Client: My target is Partition protein A from Coriobacteriia, possibly just one domain of it, and my binder is a nanobody.

Target: MKTIVLVNQKGGVGKTTFADEIAWGLERRGREVGFINLDPQGGASHEQKTVEGEKAVTVVDTPGYLNDKLGGCVEVADIAIVPVEPSQRGLRAMKRTIQLITGVNPELEIGLIVNRYSDKRIIDRSFTDFLTADDLPILGCVPTAEAFKRGASFNRPVSEVQPGGRAADAIEGILDKVEAML

Starting nanobody: QVQLVESGGGLVQAGGSLRLSCAASGRSFENFAMGWYRQAPGKQRELVAAINSGGRTNYGDFVKGRFTISRGNAKNTVYLQMNSLSVEDTAVYYCAAEWRVDGDDTEFLAEDIDYWGQGTQVTVSS

Here is the predicted structure of the unmutated complex.
């Protein structure tokens, strides 16, 4: 069994949305998926459940701040996914998050999701160029999309709300990368 | 994979001048703030000078107009012209770079630096 943690110390980066979408997406692909929400004030839409088995995957939506719960789940995790916005503040929060989690678990495999990304913005491309040159693996770049907001309101993945849209395509690309890490 | 390589350090008499250079490799640094920190034995690293992507500069208080930071047209080189050197300027000088696209912000904190050079020794004799 593998454990995936969604982590960023900065709020509003889409952490819970990606926790939901990754768990739903792995289930669509035929995996047994557990889901743990460690932030009871978070808005996770996926049901909480535990799973067993050699091929089972547990997705953990972590709290947005350092505490024993975050440290404990990072210590036992196999994969950390860090959502980040392509901005100076987003980069600083990502760096502090990576420093924290690698200090707890140096064996952790880390992947990034660049959220609210547009390839039409020079700053966004410069941001991803920086990440790539620094060997920070990017699992995907996700556009701003109303489909995520609508899906959260009805507990439905973006692939059901707007099939074939850019948001759904971005999530499928992230899932491909995540499965390669499992 | 990304390297900052300092040059131009050495021994100089008090009142003299040196010009430090820092060449960056592995990528373009045009969207980086770049600068210099120094560390004397037994002391903490301290800011000497920084220049952001917009060309705005920030200097440590001890510089008092003696040093000038600039960037080369190739964008991957930063220079520090040091004049009126005193024995108190003896230190290892480190090139530093931080991804920072905001051309108005001159902040350049050590904890935010993405890349450090290996350092070049500057020794000022009396």
């Amino acid at each position: 069994m593998k454990t995936i943690v969604l982590v960023n110390q900065k709020g509003g980066v889409g952490k819970t949305t990606f926790a939901d979408e990754i768990a739903w997406g792995l289930e669509r692909r035929g995996r047994e998926v557990g889901f743990i929400n460690l932030d009871p004030q978070g808005g996770a839409s996926h049901e909480q459940k535990t799973v067993e088995g050699e091929k089972a995957v547990t997705v953990v939506d972590t709290p947005g701040y350092l505490n024993d719960k975050l440290g404990g789940c990072v210590e036992v995790a196999d994969i950390a996914i860090v959502p980040v916005e392509p901005s100076q503040r987003g980069l600083r929060a990502m760096k502090r998050t990576i420093q924290l989690i690698t200090g707890v678990n140096p064996e952790l495999e880390i992947g990034l999701i660049v959220n609210r990304y547009s390839d039409k913005r020079i700053i966004d491309r410069s941001f991803t160029d920086f990440l790539t040159a620094d060997d920070l693996p990017i699992l995907g770049c996700v556009p701003t999309a109303e489909a995520f907001k609508r899906g959260a309101s009805f507990n439905r993945p973006v692939s059901e709300v707007q099939p074939g849209g850019r948001a759904a395509d971005a999530i499928e690309g992230i899932l491909d990368k995540v499965e390669a890490m499992l | 994979q990304v390297q900052l390589v300092e040059s131009g350090g050495g021994l100089v008499q008090a009142g003299g001048s040196l010009r430090l250079s820092c060449a960056a490799s592995g990528r373009s640094f045009e969207n980086f703030a770049m600068g210099w920190y120094r560390q004397a034995p037994g002391k903490q690293r301290e800011l000497v000078a920084a220049i952001n992507s917009g060309g705005r500069t920030n200097y440590g208080d001890f510089v008092k107009g003696r040093f000038t930071i600039s960037r080369g047209n190739a964008k991957n080189t930063v220079y520090l012209q040091m004049n009126s050197l005193s024995v108190e300027d003896t230190a290892v000088y480190y090139c530093a770079a931080e991804w920072r696209v905001d051309g108005d912000d001159t902040e350049f904190l050590a904890e935010d630096i993405d890349y450090w050079g290996q350092g070049t020794q500057v020794t000022v004799s009396s």

What is the site like?

Consultant: It is mostly helical. The target offers hydrophobic L91, I123, F127 and F130, basic R92, K95 and R96, acidic D124 and D134, and polar Q88 and S126, with P86 and S87 in a loop. Numbering runs sequentially along each chain, not by an antibody scheme. All structures and outcomes here are computed predictions, with no binding measurements behind them.

Client: What does R27M/D114E do to the nanobody?

Consultant: In CDR1, R27 touches target F130 and A133 and hydrogen-bonds to the F130 backbone. In CDR3, D114 forms a salt bridge with target K95 and also touches F130. Predicted affinity falls. The variant has no reliable placement, and either mutation could be responsible.

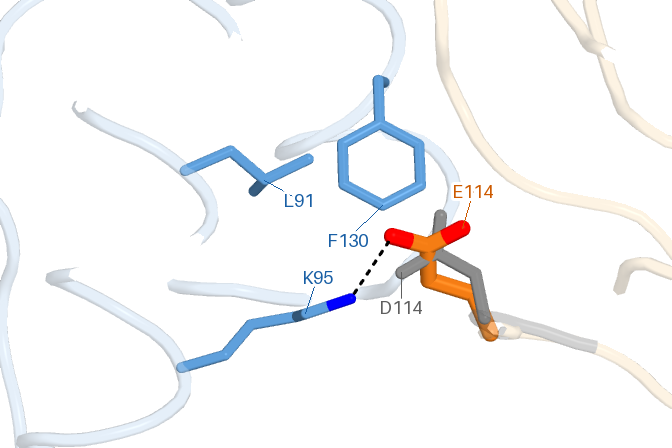
D114E near target L91, K95 and F130, with the old side chain gray, the new one orange and target residues blue. Here and below, any dashes link polar atoms that lie close in one sampled model; the text counts only contacts that most of the models share.

Client: And R100G/D114E, again from the start?

Consultant: Besides changing D114, this removes CDR3's R100, which rests against target Q88 near the like-charged R92. Predicted binding is weaker, with an uncertain binding mode. Recurring D114E is a suspect, but glycine might also loosen the loop.

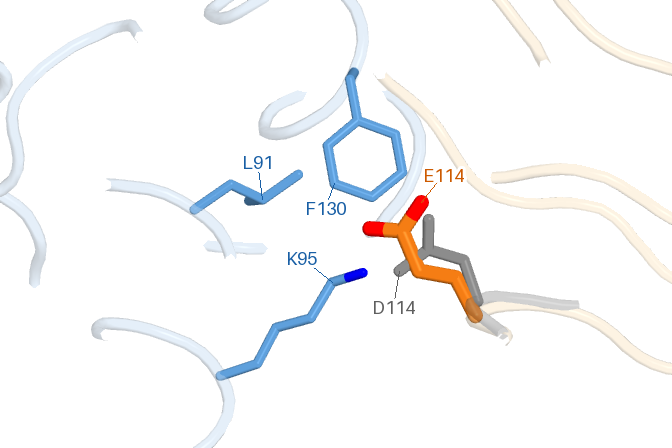
D114E laid onto the earlier design's pose, with target L91, K95 and F130.

Client: What about R100Y alone?

Consultant: A neutral ring replaces that arginine beside target Q88 and R92. Predicted binding is essentially unchanged. The new contacts cannot be trusted, but removing the charge this way apparently brings no net benefit.

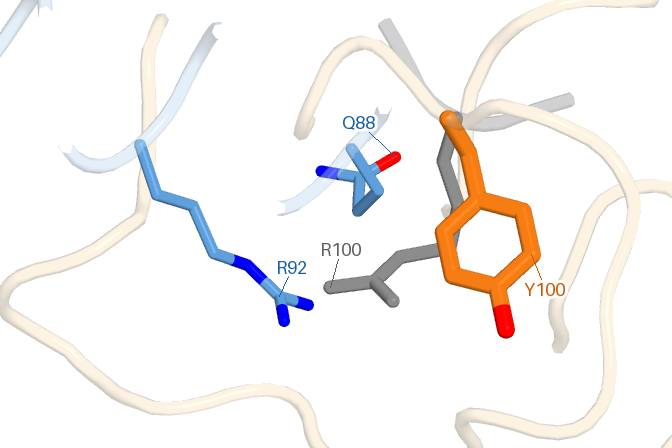
R100Y beside target Q88 and R92.

Client: How does D114N fare?

Consultant: It neutralizes the partner of target K95 while keeping its size. Predicted affinity holds about level. N114 still touches target F130, but its salt bridge goes, as does the one from binder E107 to target R92. The charge at 114 seems dispensable here.

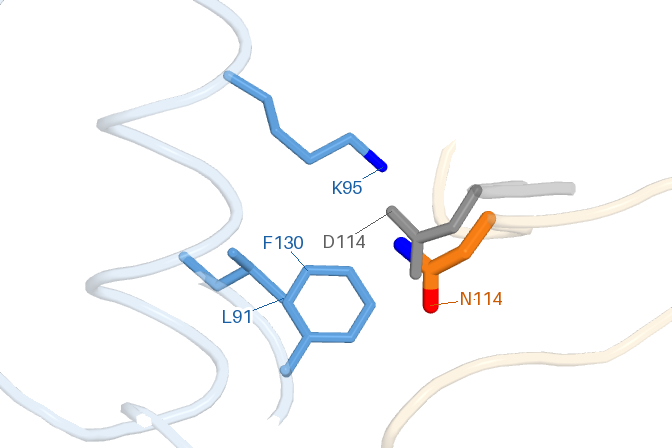
D114N with target L91, K95 and F130.

Client: And E98Q?

Consultant: E98, in CDR3, pairs with target R92. Predicted binding stays about the same, so the starting nanobody remains the best design so far. Q98 only grazes target Q88, suggesting that the lost salt bridge contributes little in this setting.

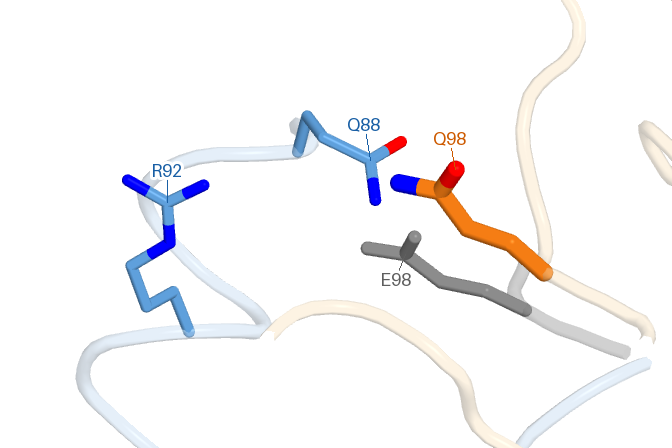
E98Q near target Q88 and R92.

Client: What happens with V101Y/D105R?

Consultant: Both sit in CDR3, where V101 contacts target I123 and D105 brushes target R92. Predicted affinity rises sharply, making this the best design so far. Y101 lies against target P86, S87, Q88, I123 and F127. It hydrogen-bonds to target D124 and the P86 backbone, and through its own backbone to Q88. R105 sits near a like charge, target R92, so the tyrosine's ring and hydroxyl are the likelier source of the gain, though this variant cannot separate the mutations.

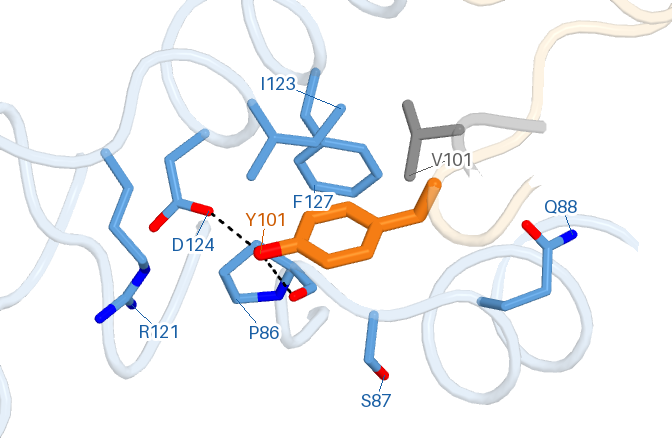
V101Y among target P86, S87, Q88, I123, D124 and F127.

Client: Suppose R100Q is added to that.

Consultant: R100 now only skims target Q88 and I123. Predicted binding is improved, and the mutation is kept. Q100 itself hardly reaches Q88, but binder R27 and F32 regain contact with target F130. Since tyrosine also removed the charge, without benefit in the starting design, glutamine may simply suit this version of the loop.

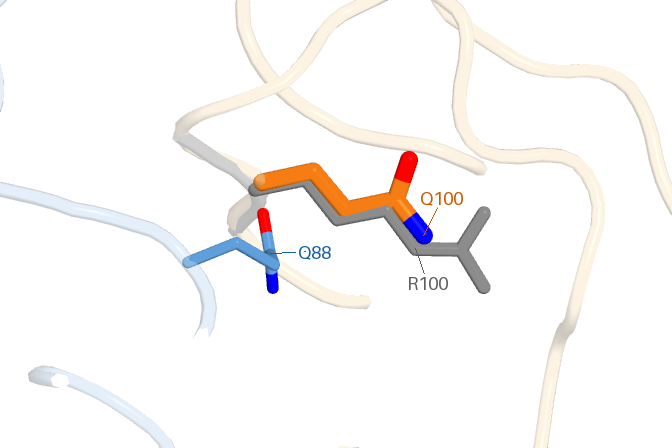
R100Q beside target Q88.

Client: And G103P/R105D?

Consultant: G103 in CDR3 has no lasting target contact, while R105 lies against target Q88, near R92. The pair is predicted to stabilize the complex and joins Y101 and Q100 in the best design so far. The restored D105 forms a salt bridge with target R92, and binder E98 gains bonds to target Q88, R92 and K95. P103 stays off the target. Better charge matching, a loop stiffened by proline, or both could account for the gain.

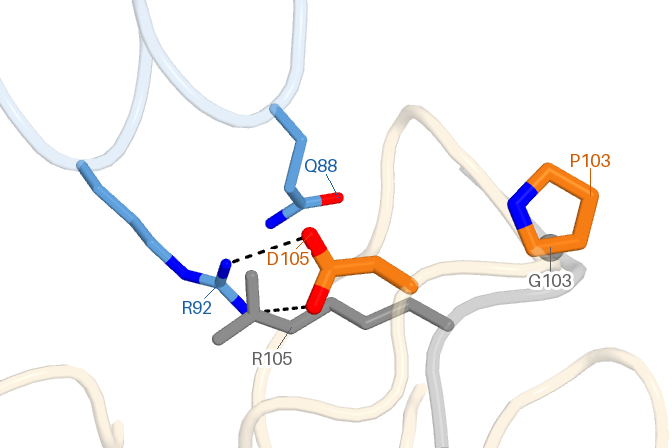
G103P/R105D with target Q88 and R92.

Client: What does E98K/Y115N do?

Consultant: E98 holds those bonds to target Q88, R92 and K95, and Y115 in CDR3 hydrogen-bonds to target D134. Predicted binding is greatly reduced, and no dependable arrangement emerges. Unlike the earlier neutral glutamine, lysine may be repelled by the basic patch, though shortening residue 115 could also matter.

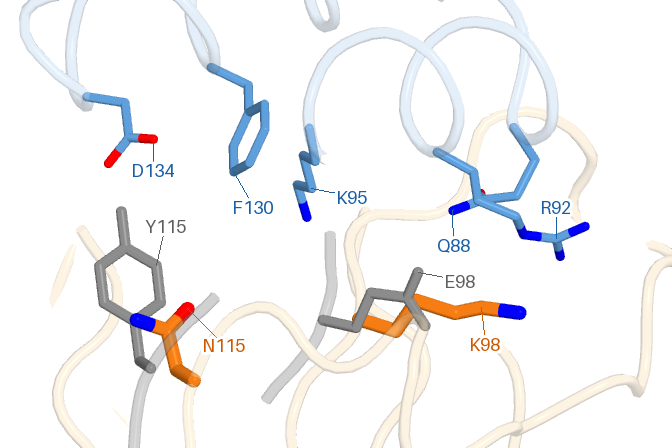
E98K/Y115N with target Q88, R92, K95, F130 and D134.

Client: How about Y101P/D105E?

Consultant: Y101 spans the target from P86 to D124, and D105 pairs with target R92. This variant is computed to be highly unfavorable. P101 contacts only target I123, and E105 loses the salt bridge, just brushing target Q88. Both losses may contribute.

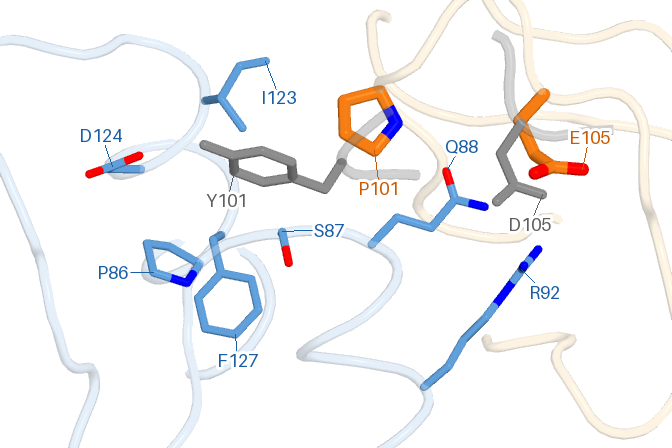
Y101P/D105E near target P86, Q88, R92, I123 and D124.

Client: And W99T?

Consultant: W99 in CDR3 covers target L91, I123, S126, F127 and F130. Predicted affinity falls steeply. The complex is too uncertain to assign contacts, but threonine is probably too small for this largely hydrophobic surface.

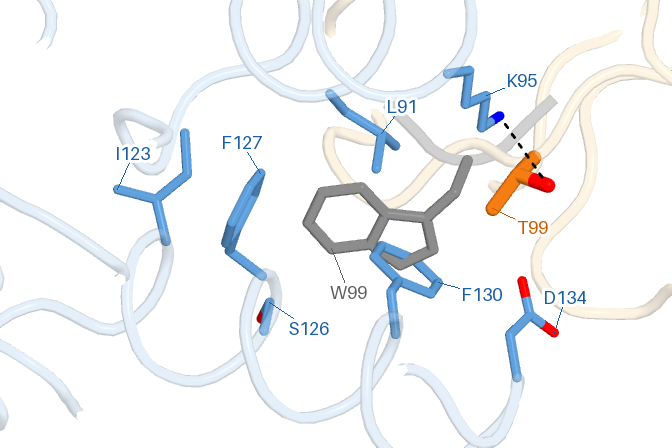
W99T facing target L91, I123, S126, F127 and F130.

Client: What about N31V in CDR1?

Consultant: N31 makes only glancing contact with target I123. Predicted binding is much weaker. V31 grazes target S126, while binder E98 loses its bonds to target Q88 and K95, and binder Y101 its bond to target P86. The local contacts don't explain so large an effect, which may be indirect.

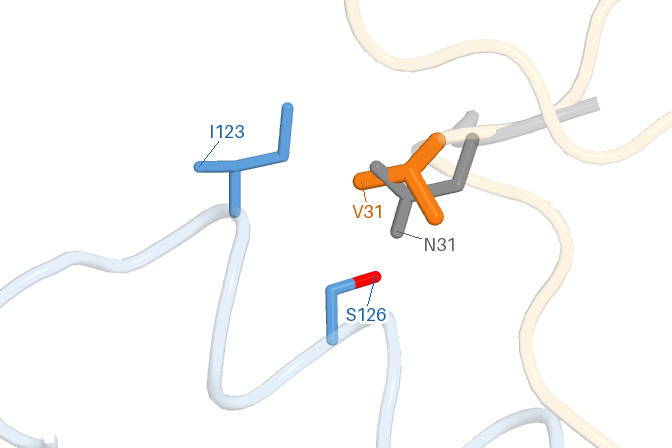
N31V beside target I123 and S126.

Client: How does R56S/Y101V fare?

Consultant: R56 in CDR2 has no persistent target contact, whereas Y101 bonds to target P86 and D124. The pair is predicted to destabilize the complex severely. S56 remains off the target. V101 still packs broadly but lacks those hydrogen bonds, and binder W99 loses target I123 and S126. Losing tyrosine is the more plausible cause, although it is not isolated here.

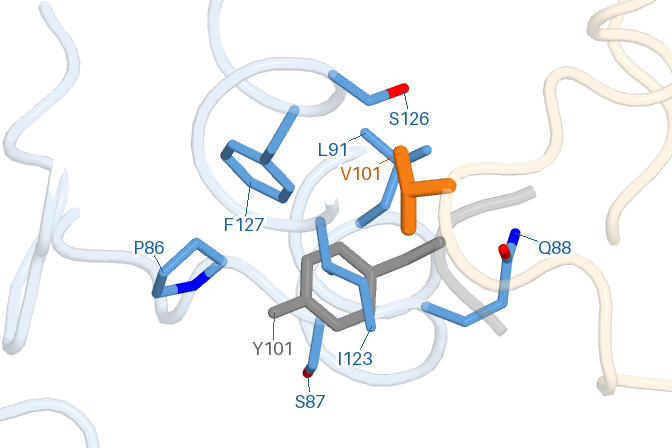
Y101V among target S87, Q88, I123, S126 and F127.

Client: And Y101P by itself?

Consultant: This removes the ring lying on target P86, S87, I123 and F127 while leaving binder D105 intact. Predicted affinity drops sharply. P101 touches target Q88 and I123, but the position's hydrogen bonds vanish, consistent with proline having neither a hydroxyl nor a backbone NH.

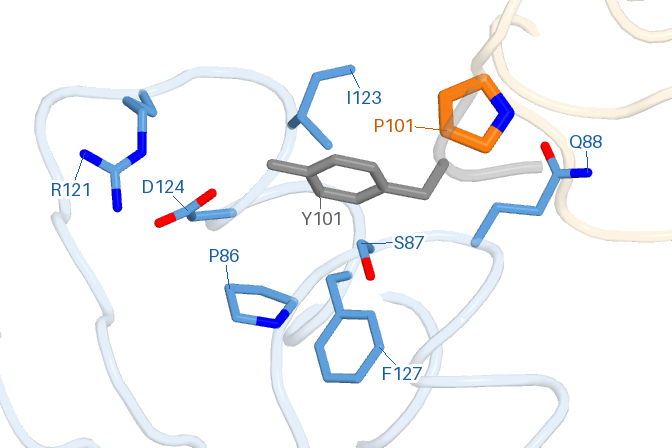
Y101P with target P86, S87, Q88, I123, D124 and F127.

Client: What does Y101I do?

Consultant: A branched hydrocarbon replaces the side chain that bonds to target P86 and D124. Predicted binding is far weaker. Like valine, I101 contacts target S87, Q88, I123, S126 and F127 and keeps the backbone bond to Q88. Hydrophobic contact alone apparently cannot replace tyrosine's reach and polar tip.

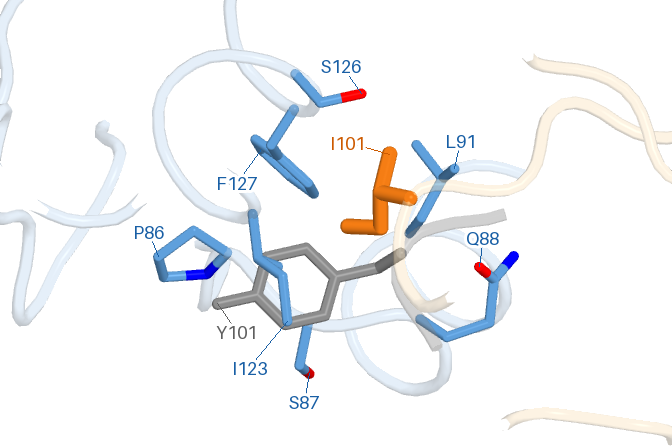
Y101I among target S87, Q88, I123, S126 and F127.

Client: And R27M/D114M?

Consultant: R27 has no stable target contact by now. D114 pairs with target K95 and touches F130, near the like-charged D134. The change is computed to be strongly unfavorable. M27 stays clear, and M114 rests on target L91, K95 and F130, but K95 loses its bonds to binder positions 98, 112 and 114. As asparagine was tolerated earlier, size or polarity at 114 may matter more than charge, though R27M could share the blame.

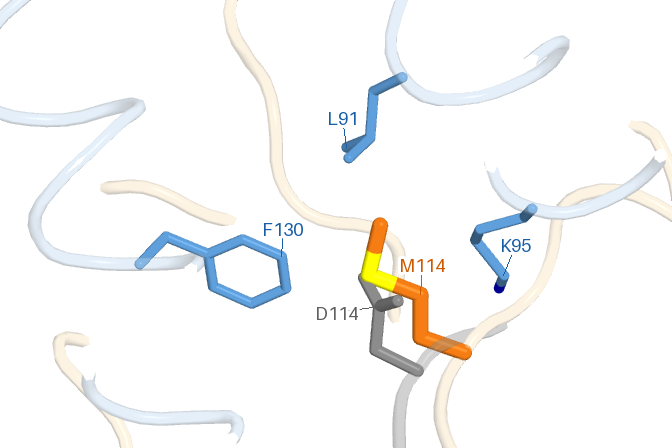
D114M against target L91, K95 and F130.

Client: What about F32V/Y115F?

Consultant: F32 in CDR1 leans on target F130, and Y115 bonds to target D134. Predicted binding is heavily reduced. Neither replacement keeps a steady target contact, probably because valine is too short and phenylalanine lacks the hydroxyl. Their shares of the loss cannot be separated.

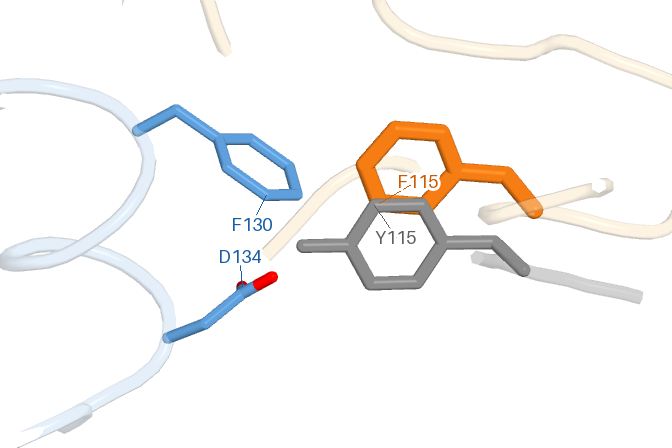
Y115F near target F130 and D134.

Client: Which design comes out best overall?

Consultant: The one carrying R100Q/V101Y/G103P, with position 105 back at its original aspartate. Its predicted binding is far stronger than at the start, and its interface is modelled with confidence.

Final nanobody: QVQLVESGGGLVQAGGSLRLSCAASGRSFENFAMGWYRQAPGKQRELVAAINSGGRTNYGDFVKGRFTISRGNAKNTVYLQMNSLSVEDTAVYYCAAEWQYDPDDTEFLAEDIDYWGQGTQVTVSS

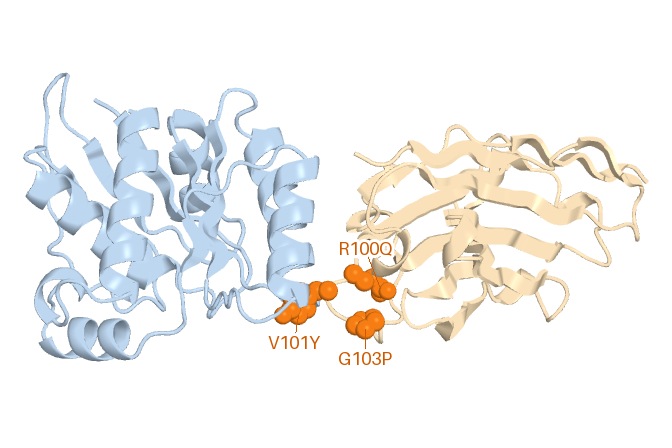
The whole final complex, with the target pale blue, the binder pale orange and side chains that differ from the start as orange spheres.

Client: So what does this target want from a binder?

Consultant: The predictions favor large aromatics in CDR3: W99 over the target's hydrophobic patch, and Y101 combining packing with hydrogen bonds to target P86 and D124. Around them, binder E98, D105, E107, D112 and D114 complement the target's basic R92, K95 and R96, although neutral amides at 98 or 114 are tolerated in the starting design. Glutamine is favored at 100, and P103 together with D105. The predictions also support keeping N31, along with the F32 and Y115 pair that meets target F130 and D134.

They argue against threonine at 99, aliphatic residues or proline at 101, and valine at 31. Lysine at 98 and longer side chains at 114 also look worth avoiding, though that evidence comes only from paired mutations.